# Editing a minibinder against a Chitinophagaceae RNA-binding protein

The target is an RNA-binding protein from Chitinophagaceae, possibly a single domain of it.

Target sequence: MRLVIYHLDAVVDQEALAAHFTSYGPVASAEIAQDAFTGLSRGFGYVELGDAEGQRAIEALNGSTWHGHSIVVEEAPEVRVQKGSYKVGNGAVWTPRTRRR

Starting binder: GPYEELLRRFYEFAENFLDQLYEIASTSSSPRVARKARKYMHLVEEFTRYLLENLGPRYLGEIDEAYNEMLEFYREFIREVLEDQ

Modelled complex:
Amino acid sequence: MRLVIYHLDAVVDQEALAAHFTSYGPVASAEIAQDAFTGLSRGFGYVELGDAEGQRAIEALNGSTWHGHSIVVEEAPEVRVQKGSYKVGNGAVWTPRTRRR
Amino acid sequence: GPYEELLRRFYEFAENFLDQLYEIASTSSSPRVARKARKYMHLVEEFTRYLLENLGPRYLGEIDEAYNEMLEFYREFIREVLEDQ
């Protein structure tokens, strides 16, 4: 299960994010979304856990206070394939998301 | 080269859009607007990650298409916010 976590304080780096979720089970990956030019945190990130562990983490942590912020913890939505798709390089077909389906 | 310049312009727009979304998600008095801003933060991040994994110098035309798609994300977000006010 891939989680997205919003409203992270700027002091939360990848290691702090991983450590915060370790009590729910092994953390397969953790990352902070970063500004491409400055490297500073964008205030959100991702954690990958097992499915049961991820569900428990959501129930325990969503809406909790961490470093003075009420964080949001959710399962990360998949980007859906929609009309107007196009191929990018040798990768999978990227399909522009259309509003509402 | 021209690939690096187009990619730089794409990221400048994407980072400015993400900065606006972060501000809205953090400061909006509407939970619905804040939730929409968070949704678009995730969508923009996933789109840019996908492009980085798959774009290279041979795909200059695809950078232009990606930039237009990012503009559509921006227009969709603005429309959704205005419809809810």

Every structure and change in binding described here was computed, not measured.

## Round 1: E46Y/L51Y/E76Q

Given E46Y/L51Y/E76Q, the model expected greatly diminished binding. The binder's E46, on helix 2, and E76, on helix 3, had formed salt bridges with the target's R2 and R97, while L51 had no regular partner. Neutral replacements cannot form those bridges, but the variant could not be placed reliably and no single replacement could be blamed.

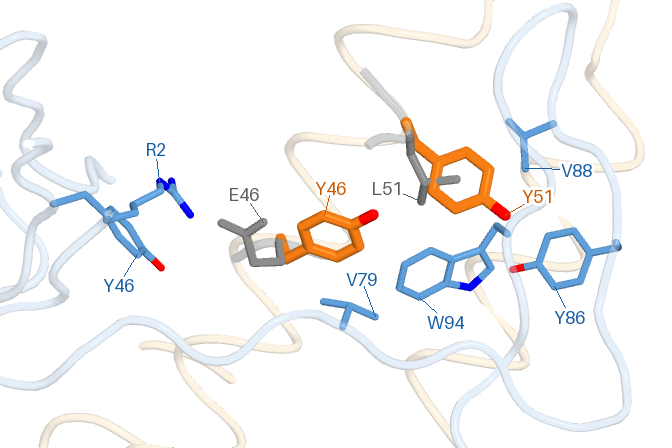
E46Y/L51Y laid onto the earlier pose near the target's R2, V79 and W94, with old side chains gray, new ones orange and target residues blue. These views use one predicted model apiece and draw its polar contacts as dashes; the text counts only contacts that most of the models share.

## Round 2: R38V

The R38V variant seemed, in the prediction, to bind far less strongly than the current lead. On helix 2, R38 had rested against the target's Y6 and H7 and hydrogen-bonded to Y6 through its own backbone. Short, branched valine probably lacked the reach to cover that patch, and no dependable pose emerged.

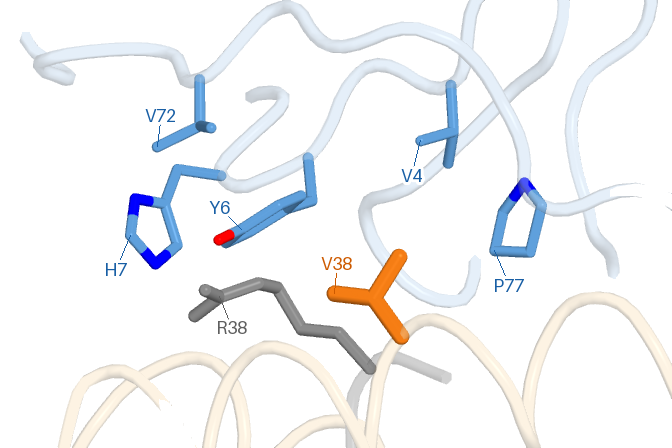
R38V beside the target's Y6, H7 and V72.

## Round 3: Y22F/R38N/A66L

With Y22F/R38N/A66L, predicted binding weakened sharply and the pose became uncertain. The binder's Y22, on helix 1, had leaned on the target's R42, whereas A66 had no steady contact. Shortening R38 again was a plausible cause, though the other replacements may have contributed.

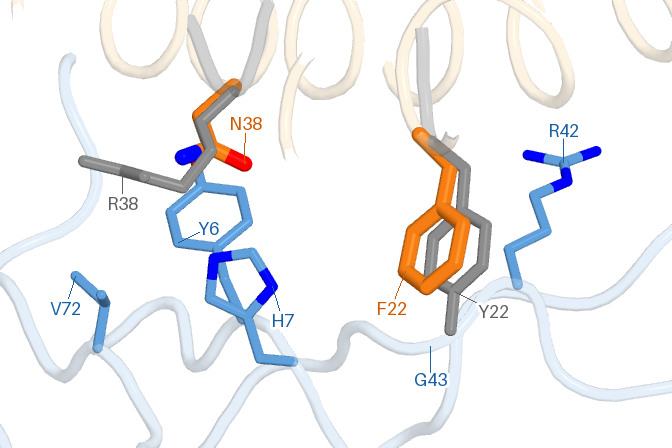
R38N/Y22F laid onto the earlier pose near the target's Y6, H7 and R42.

## Round 4: H42D

What H42D produced was much weaker modelled binding, without a trustworthy pose. The binder's H42, on helix 2, had nestled against the target's Y46, A76 and P77, hydrogen-bonding to Y46 and the backbone of P77. Aspartate is shorter, charged and ringless, so it probably could not supply that combination of fit and polar bonds.

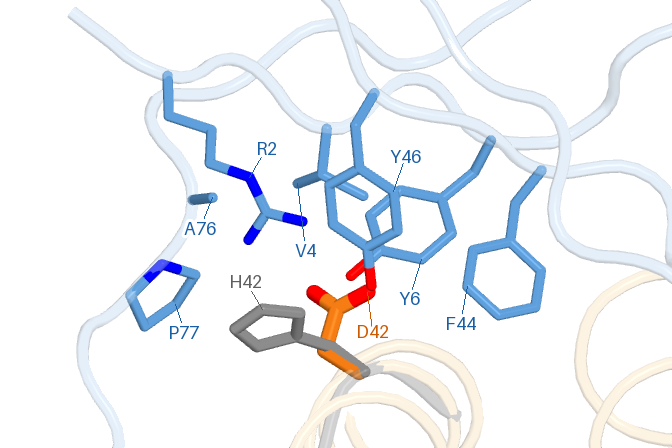
H42D laid onto the earlier pose near the target's Y46, A76 and P77.

## Round 5: K39Q

Against the target, K39Q made for a worse predicted binder, with no reliable placement. K39, on helix 2, had made no steady contact with the target, so the contacts did not explain the loss.

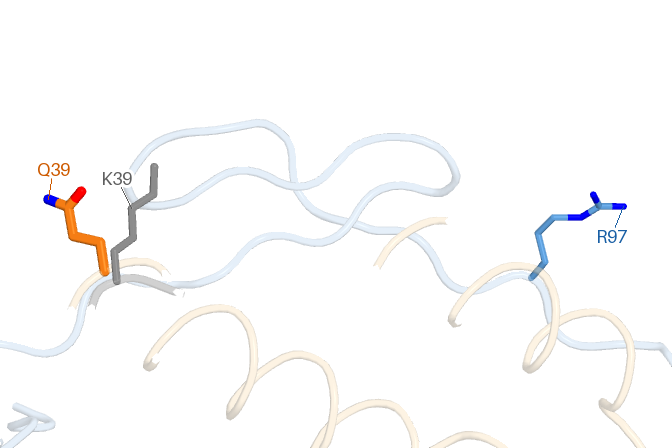
K39Q with the target's R97.

## Round 6: E15L

The sequence containing E15L was predicted to bind much more loosely. On helix 1, E15 had lain along the target's D35–F37 loop, with a hydrogen bond to the backbone of A36 and a salt bridge to R42. Leucine removed a charge clash with the target's D35, but the lost polar bonds apparently mattered more, and the pose was unresolved.

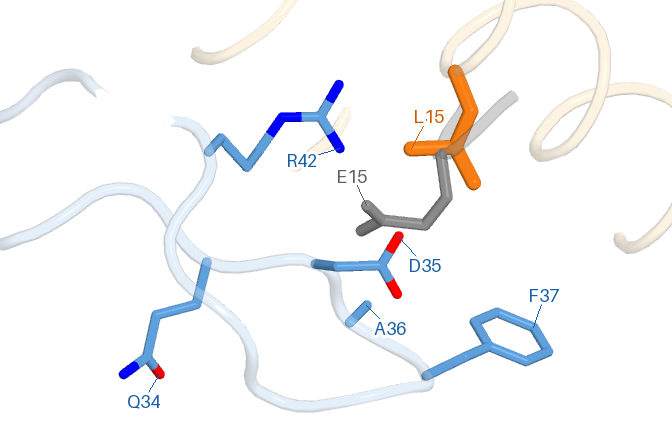
E15L near the target's D35, A36, F37 and R42.

## Round 7: E45W

Given E45W, the model expected greatly improved binding. The binder's E45, on helix 2, had sat against the target's A33, F44 and Y46, close to the like charge of E31. Tryptophan kept those nonpolar and aromatic neighbours, probably covering them better while removing the repulsion.

The gain came even though the binder's E15 stopped pressing against the target's A36, and its Y50 slipped off A92 and W94. This variant became the current lead.

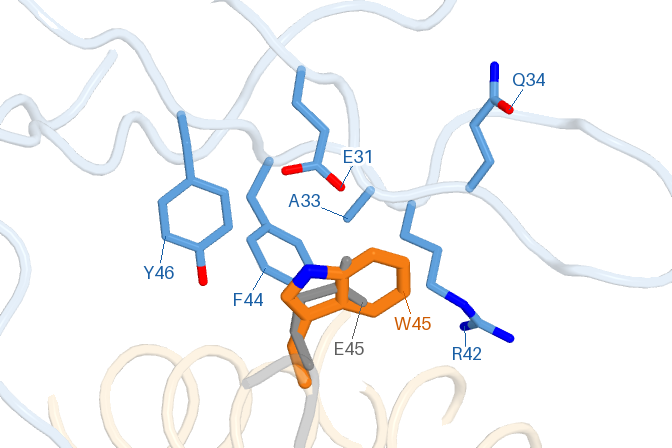
E45W among the target's E31, A33, F44 and Y46.

## Round 8: M41W/W45M/Y50L

The M41W/W45M/Y50L variant appeared to bind far less strongly than the current lead, and the model could not settle on a pose. The binder's M41 had fitted against the target's Y6 and F44, while Y50 by then had no steady partner. Tryptophan may have crowded position 41, or methionine may have covered the target's strands less well than W45.

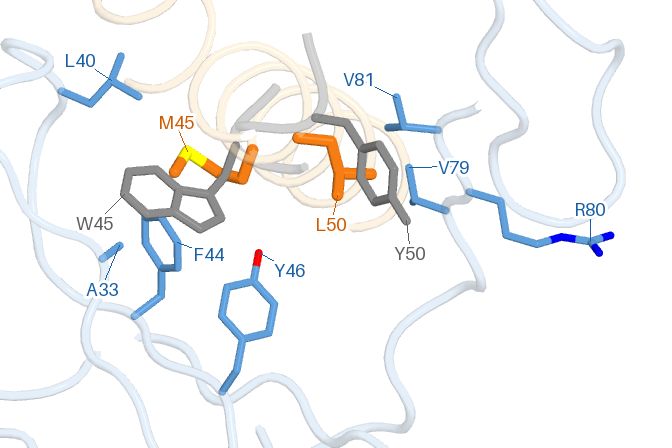
W45M/Y50L near the target's A33, F44, Y46 and V79.

## Round 9: L18E

With L18E, computed binding weakened greatly and no clear pose remained. L18, on helix 1, had rested against the target's R42. Glutamate might seem a natural partner for arginine, but the result suggested that this spot needs nonpolar contact more than an opposite charge.

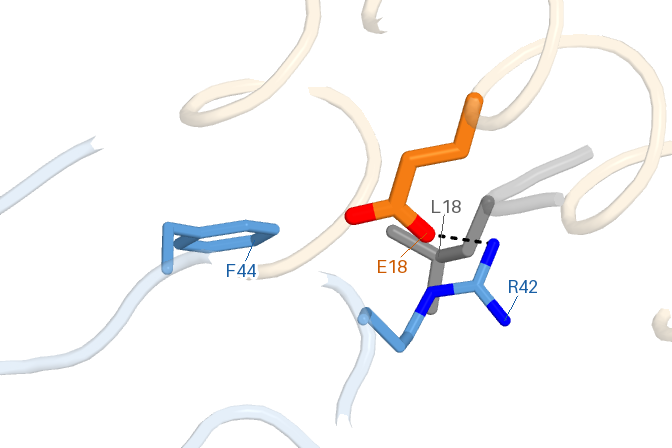
L18E beside the target's R42 and F44.

## Round 10: L43R/E46T/Y50F

What L43R/E46T/Y50F produced was tighter predicted binding, in a shifted pose. Along helix 2, R43 settled against the target's V79, which leucine had only grazed. T46 kept the contact with V79 but gave up the salt bridge to the target's R2, so that bridge was evidently dispensable here.

The binder's F50 met the target's Y86 and W94, where tyrosine had lacked a steady contact. Better nonpolar contact may explain the gain, though no replacement was tested alone. All three were carried forward.

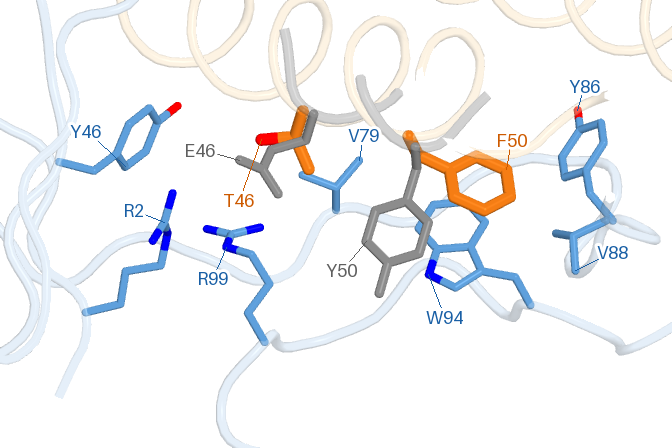
Y50F/E46T near the target's R2, V79, Y86 and W94.

## Round 11: Y11Q/H42D/W45L

Against the target, Y11Q/H42D/W45L made for a far worse binder in the model, with an uncertain pose. It removed the binder's Y11 ring from the target's F37, the H42 ring from Y46 and P77, and the W45 ring from A33, F44 and Y46. H42D had already been damaging alone, so the cost of the others could not be judged.

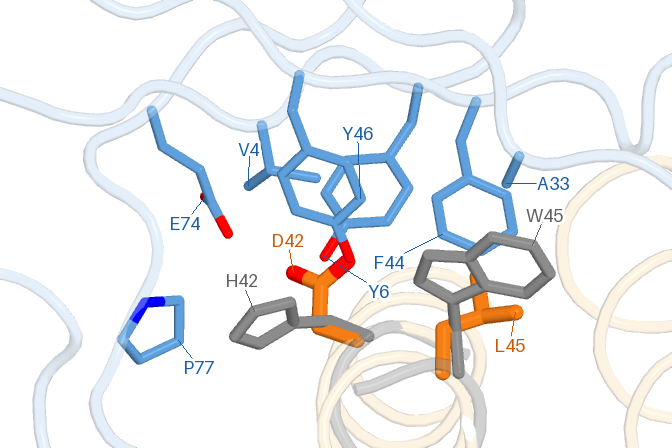
H42D/W45L laid onto the earlier pose near the target's A33, F44, Y46 and P77.

## Round 12: L18K/F50M/A66F

The sequence containing L18K/F50M/A66F was predicted to bind much more loosely and could not be positioned with confidence. Lysine brought a positive charge to where L18 had met the target's R42, and methionine removed the ring that had touched the target's Y86 and W94. A66 had no steady contact to lose. The result fitted a nonpolar preference at position 18 without isolating it.

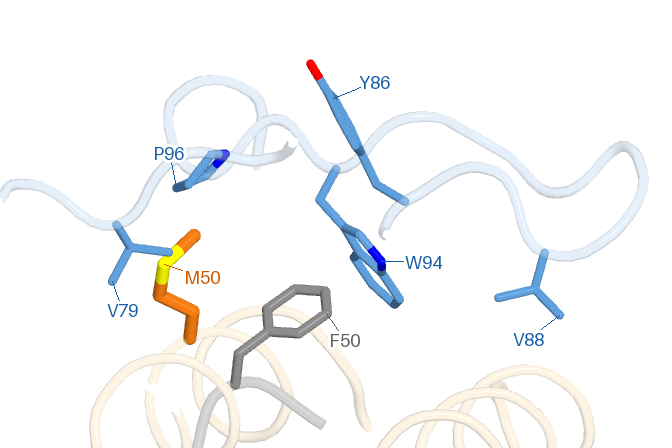
F50M near the target's V79, Y86 and W94.

## Round 13: S26R

Given S26R, the model expected essentially unaltered binding. Neither serine nor arginine at this helix 1 position held a contact with the target. Elsewhere, the binder's W45 reached the target's E31, and its E65 reached P96 and the backbone of R97, without evident benefit. The current lead stayed.

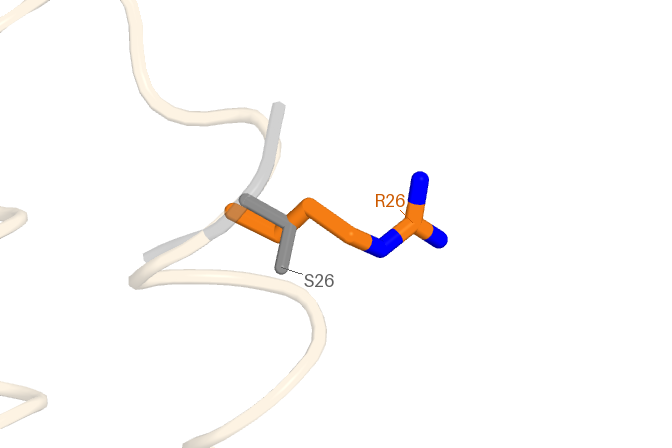
S26R, with no target residue close enough to draw.

## Round 14: A25I/R38H/F73V

The A25I/R38H/F73V variant seemed, by prediction, to bind far less strongly than the current lead, and its placement was unreliable. The binder's A25 had only brushed the target's H7, as F73 had V79–V81. R38 had been firmly against the target's Y6, H7 and V72, making its loss the likeliest cause, in keeping with round 2.

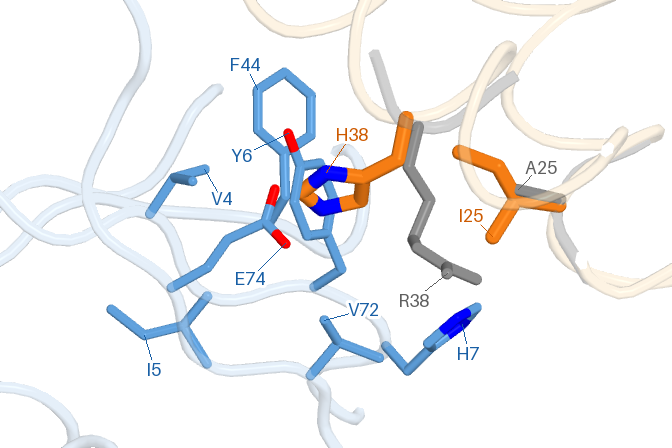
R38H/A25I laid onto the earlier pose near the target's Y6, H7 and V72.

## Round 15: H42N/R43F/W45Y

With H42N/R43F/W45Y, predicted binding weakened greatly and the pose moved. The binder's N42 still hydrogen-bonded to the target's Y46 and touched P77, but lost histidine's close fit against Y46 and V79 and its bond to the backbone of P77. F43 left the target's V79 for P77 and G89.

The binder's Y45 stayed on the target's A33, F44 and Y46 and added a hydrogen bond to E31, while its R58 came near the like-charged R100 of the target. New contacts apparently did not make up for the lost fit, though the blame could not be divided.

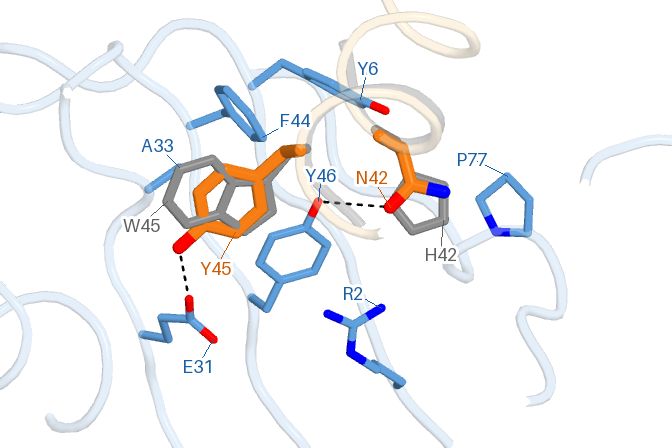
W45Y/H42N near the target's E31, F44, Y46 and P77.

## Round 16: Y11L/S26R/F47H

What Y11L/S26R/F47H produced was tighter modelled binding, with a shift in pose. The binder's L11 touched the target's A36 as well as F37, while R26 only skimmed H7. On helix 2, F47 had lain against the target's V81, whereas H47 rested on Y86 and hydrogen-bonded to it, as a polar ring can. The binder's A66 also met Y86.

Since S26R alone had made little difference, the other two replacements were the likelier contributors. All three entered the current lead.

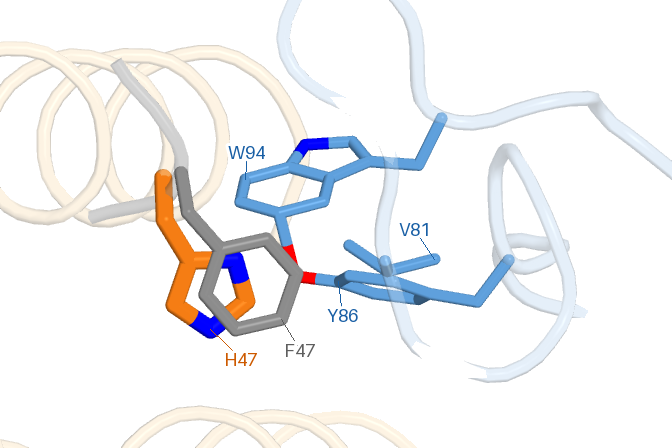
F47H near the target's V81, Y86 and W94.

## Round 17: E12L/E65R/A66K

Against the target, E12L/E65R/A66K made for a worse predicted binder. L12 kept glutamate's contact with the target's F37. On helix 3, previously unengaged position 65 reached the target's S85 and Y86, while K66 left Y86 and only grazed V81. The pose shifted and the binder's H47 lost its hold on Y86, hydrogen bond included, which may account for the decline.

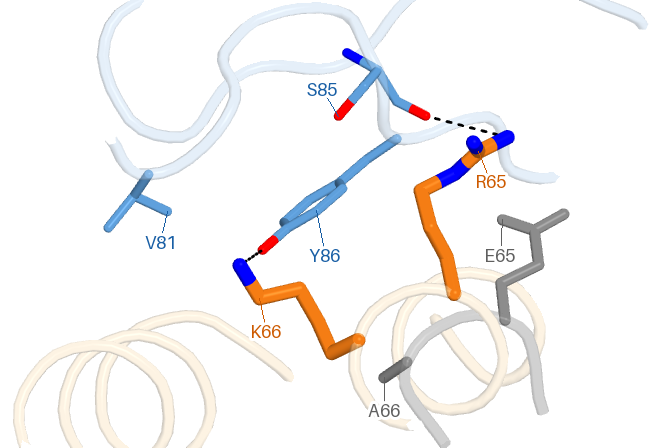
E65R/A66K near the target's V81, S85 and Y86.

## Round 18: E15G/E65R/A66K

The sequence containing E15G/E65R/A66K was predicted to bind much more loosely. Glycine kept its backbone hydrogen bond to the target's R42 but lost the salt bridge and the contacts along D35–F37. In the shifted pose, the binder's K66 touched the target's Y86, R65 only brushed it and H47 no longer lay against it. The steeper drop than in round 17, which shared E65R/A66K, pointed to the missing E15 side chain.

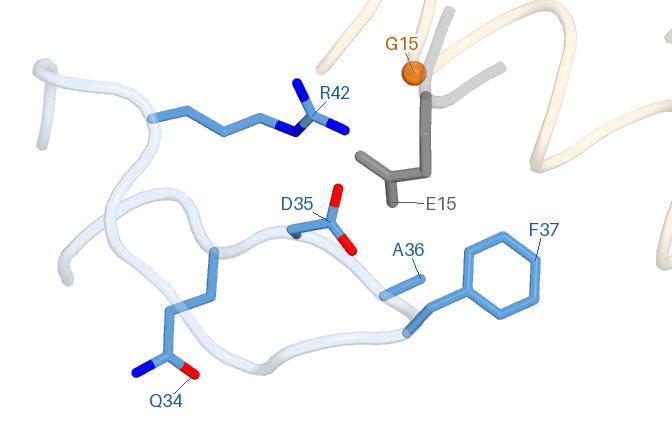
E15G near the target's D35, A36, F37 and R42.

## What the target wants from a binder

The best design was the one from round 16, carrying Y11L/S26R/L43R/E45W/E46T/F47H/Y50F. It had a confidently modelled interface and was predicted to bind far better than the starting binder.

Final binder: GPYEELLRRFLEFAENFLDQLYEIARTSSSPRVARKARKYMHRVWTHTRFLLENLGPRYLGEIDEAYNEMLEFYREFIREVLEDQ

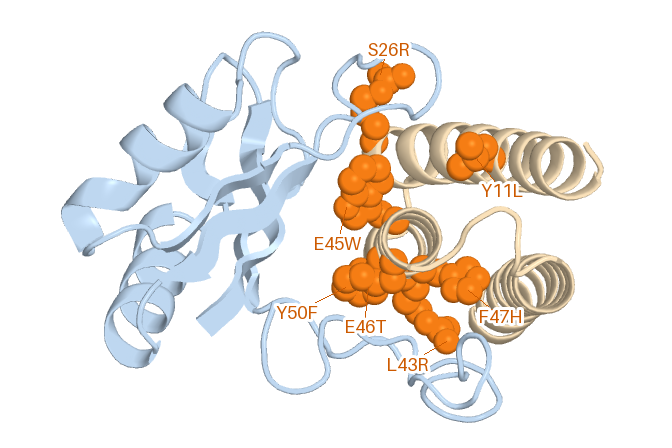
The final complex, with the target pale blue, the binder pale orange and side chains that differ from the start shown as orange spheres.

The predictions favor a large aromatic residue at binder position 45, over the target's A33, F44 and Y46. Tryptophan there was the only gain traced to a single replacement. Nearby on helix 2, they favor histidine at 42 for both fit and hydrogen bonds with the target's Y46 and P77, and a long arginine at 38 against Y6. On helix 1, they favor glutamate at 15 for the target's A36 backbone and R42, with nonpolar leucine at 18.

Support is less direct for the binder's L11 on the target's A36 and F37, R43 and T46 on V79, H47 on Y86 and F50 on W94, because these arrived in groups. The predictions argue against an acid at binder position 45, a charge at 18, shorter side chains at 38 or 42, losing the carboxylate at 15, and helix 3 replacements that disturb H47's contact with the target's Y86.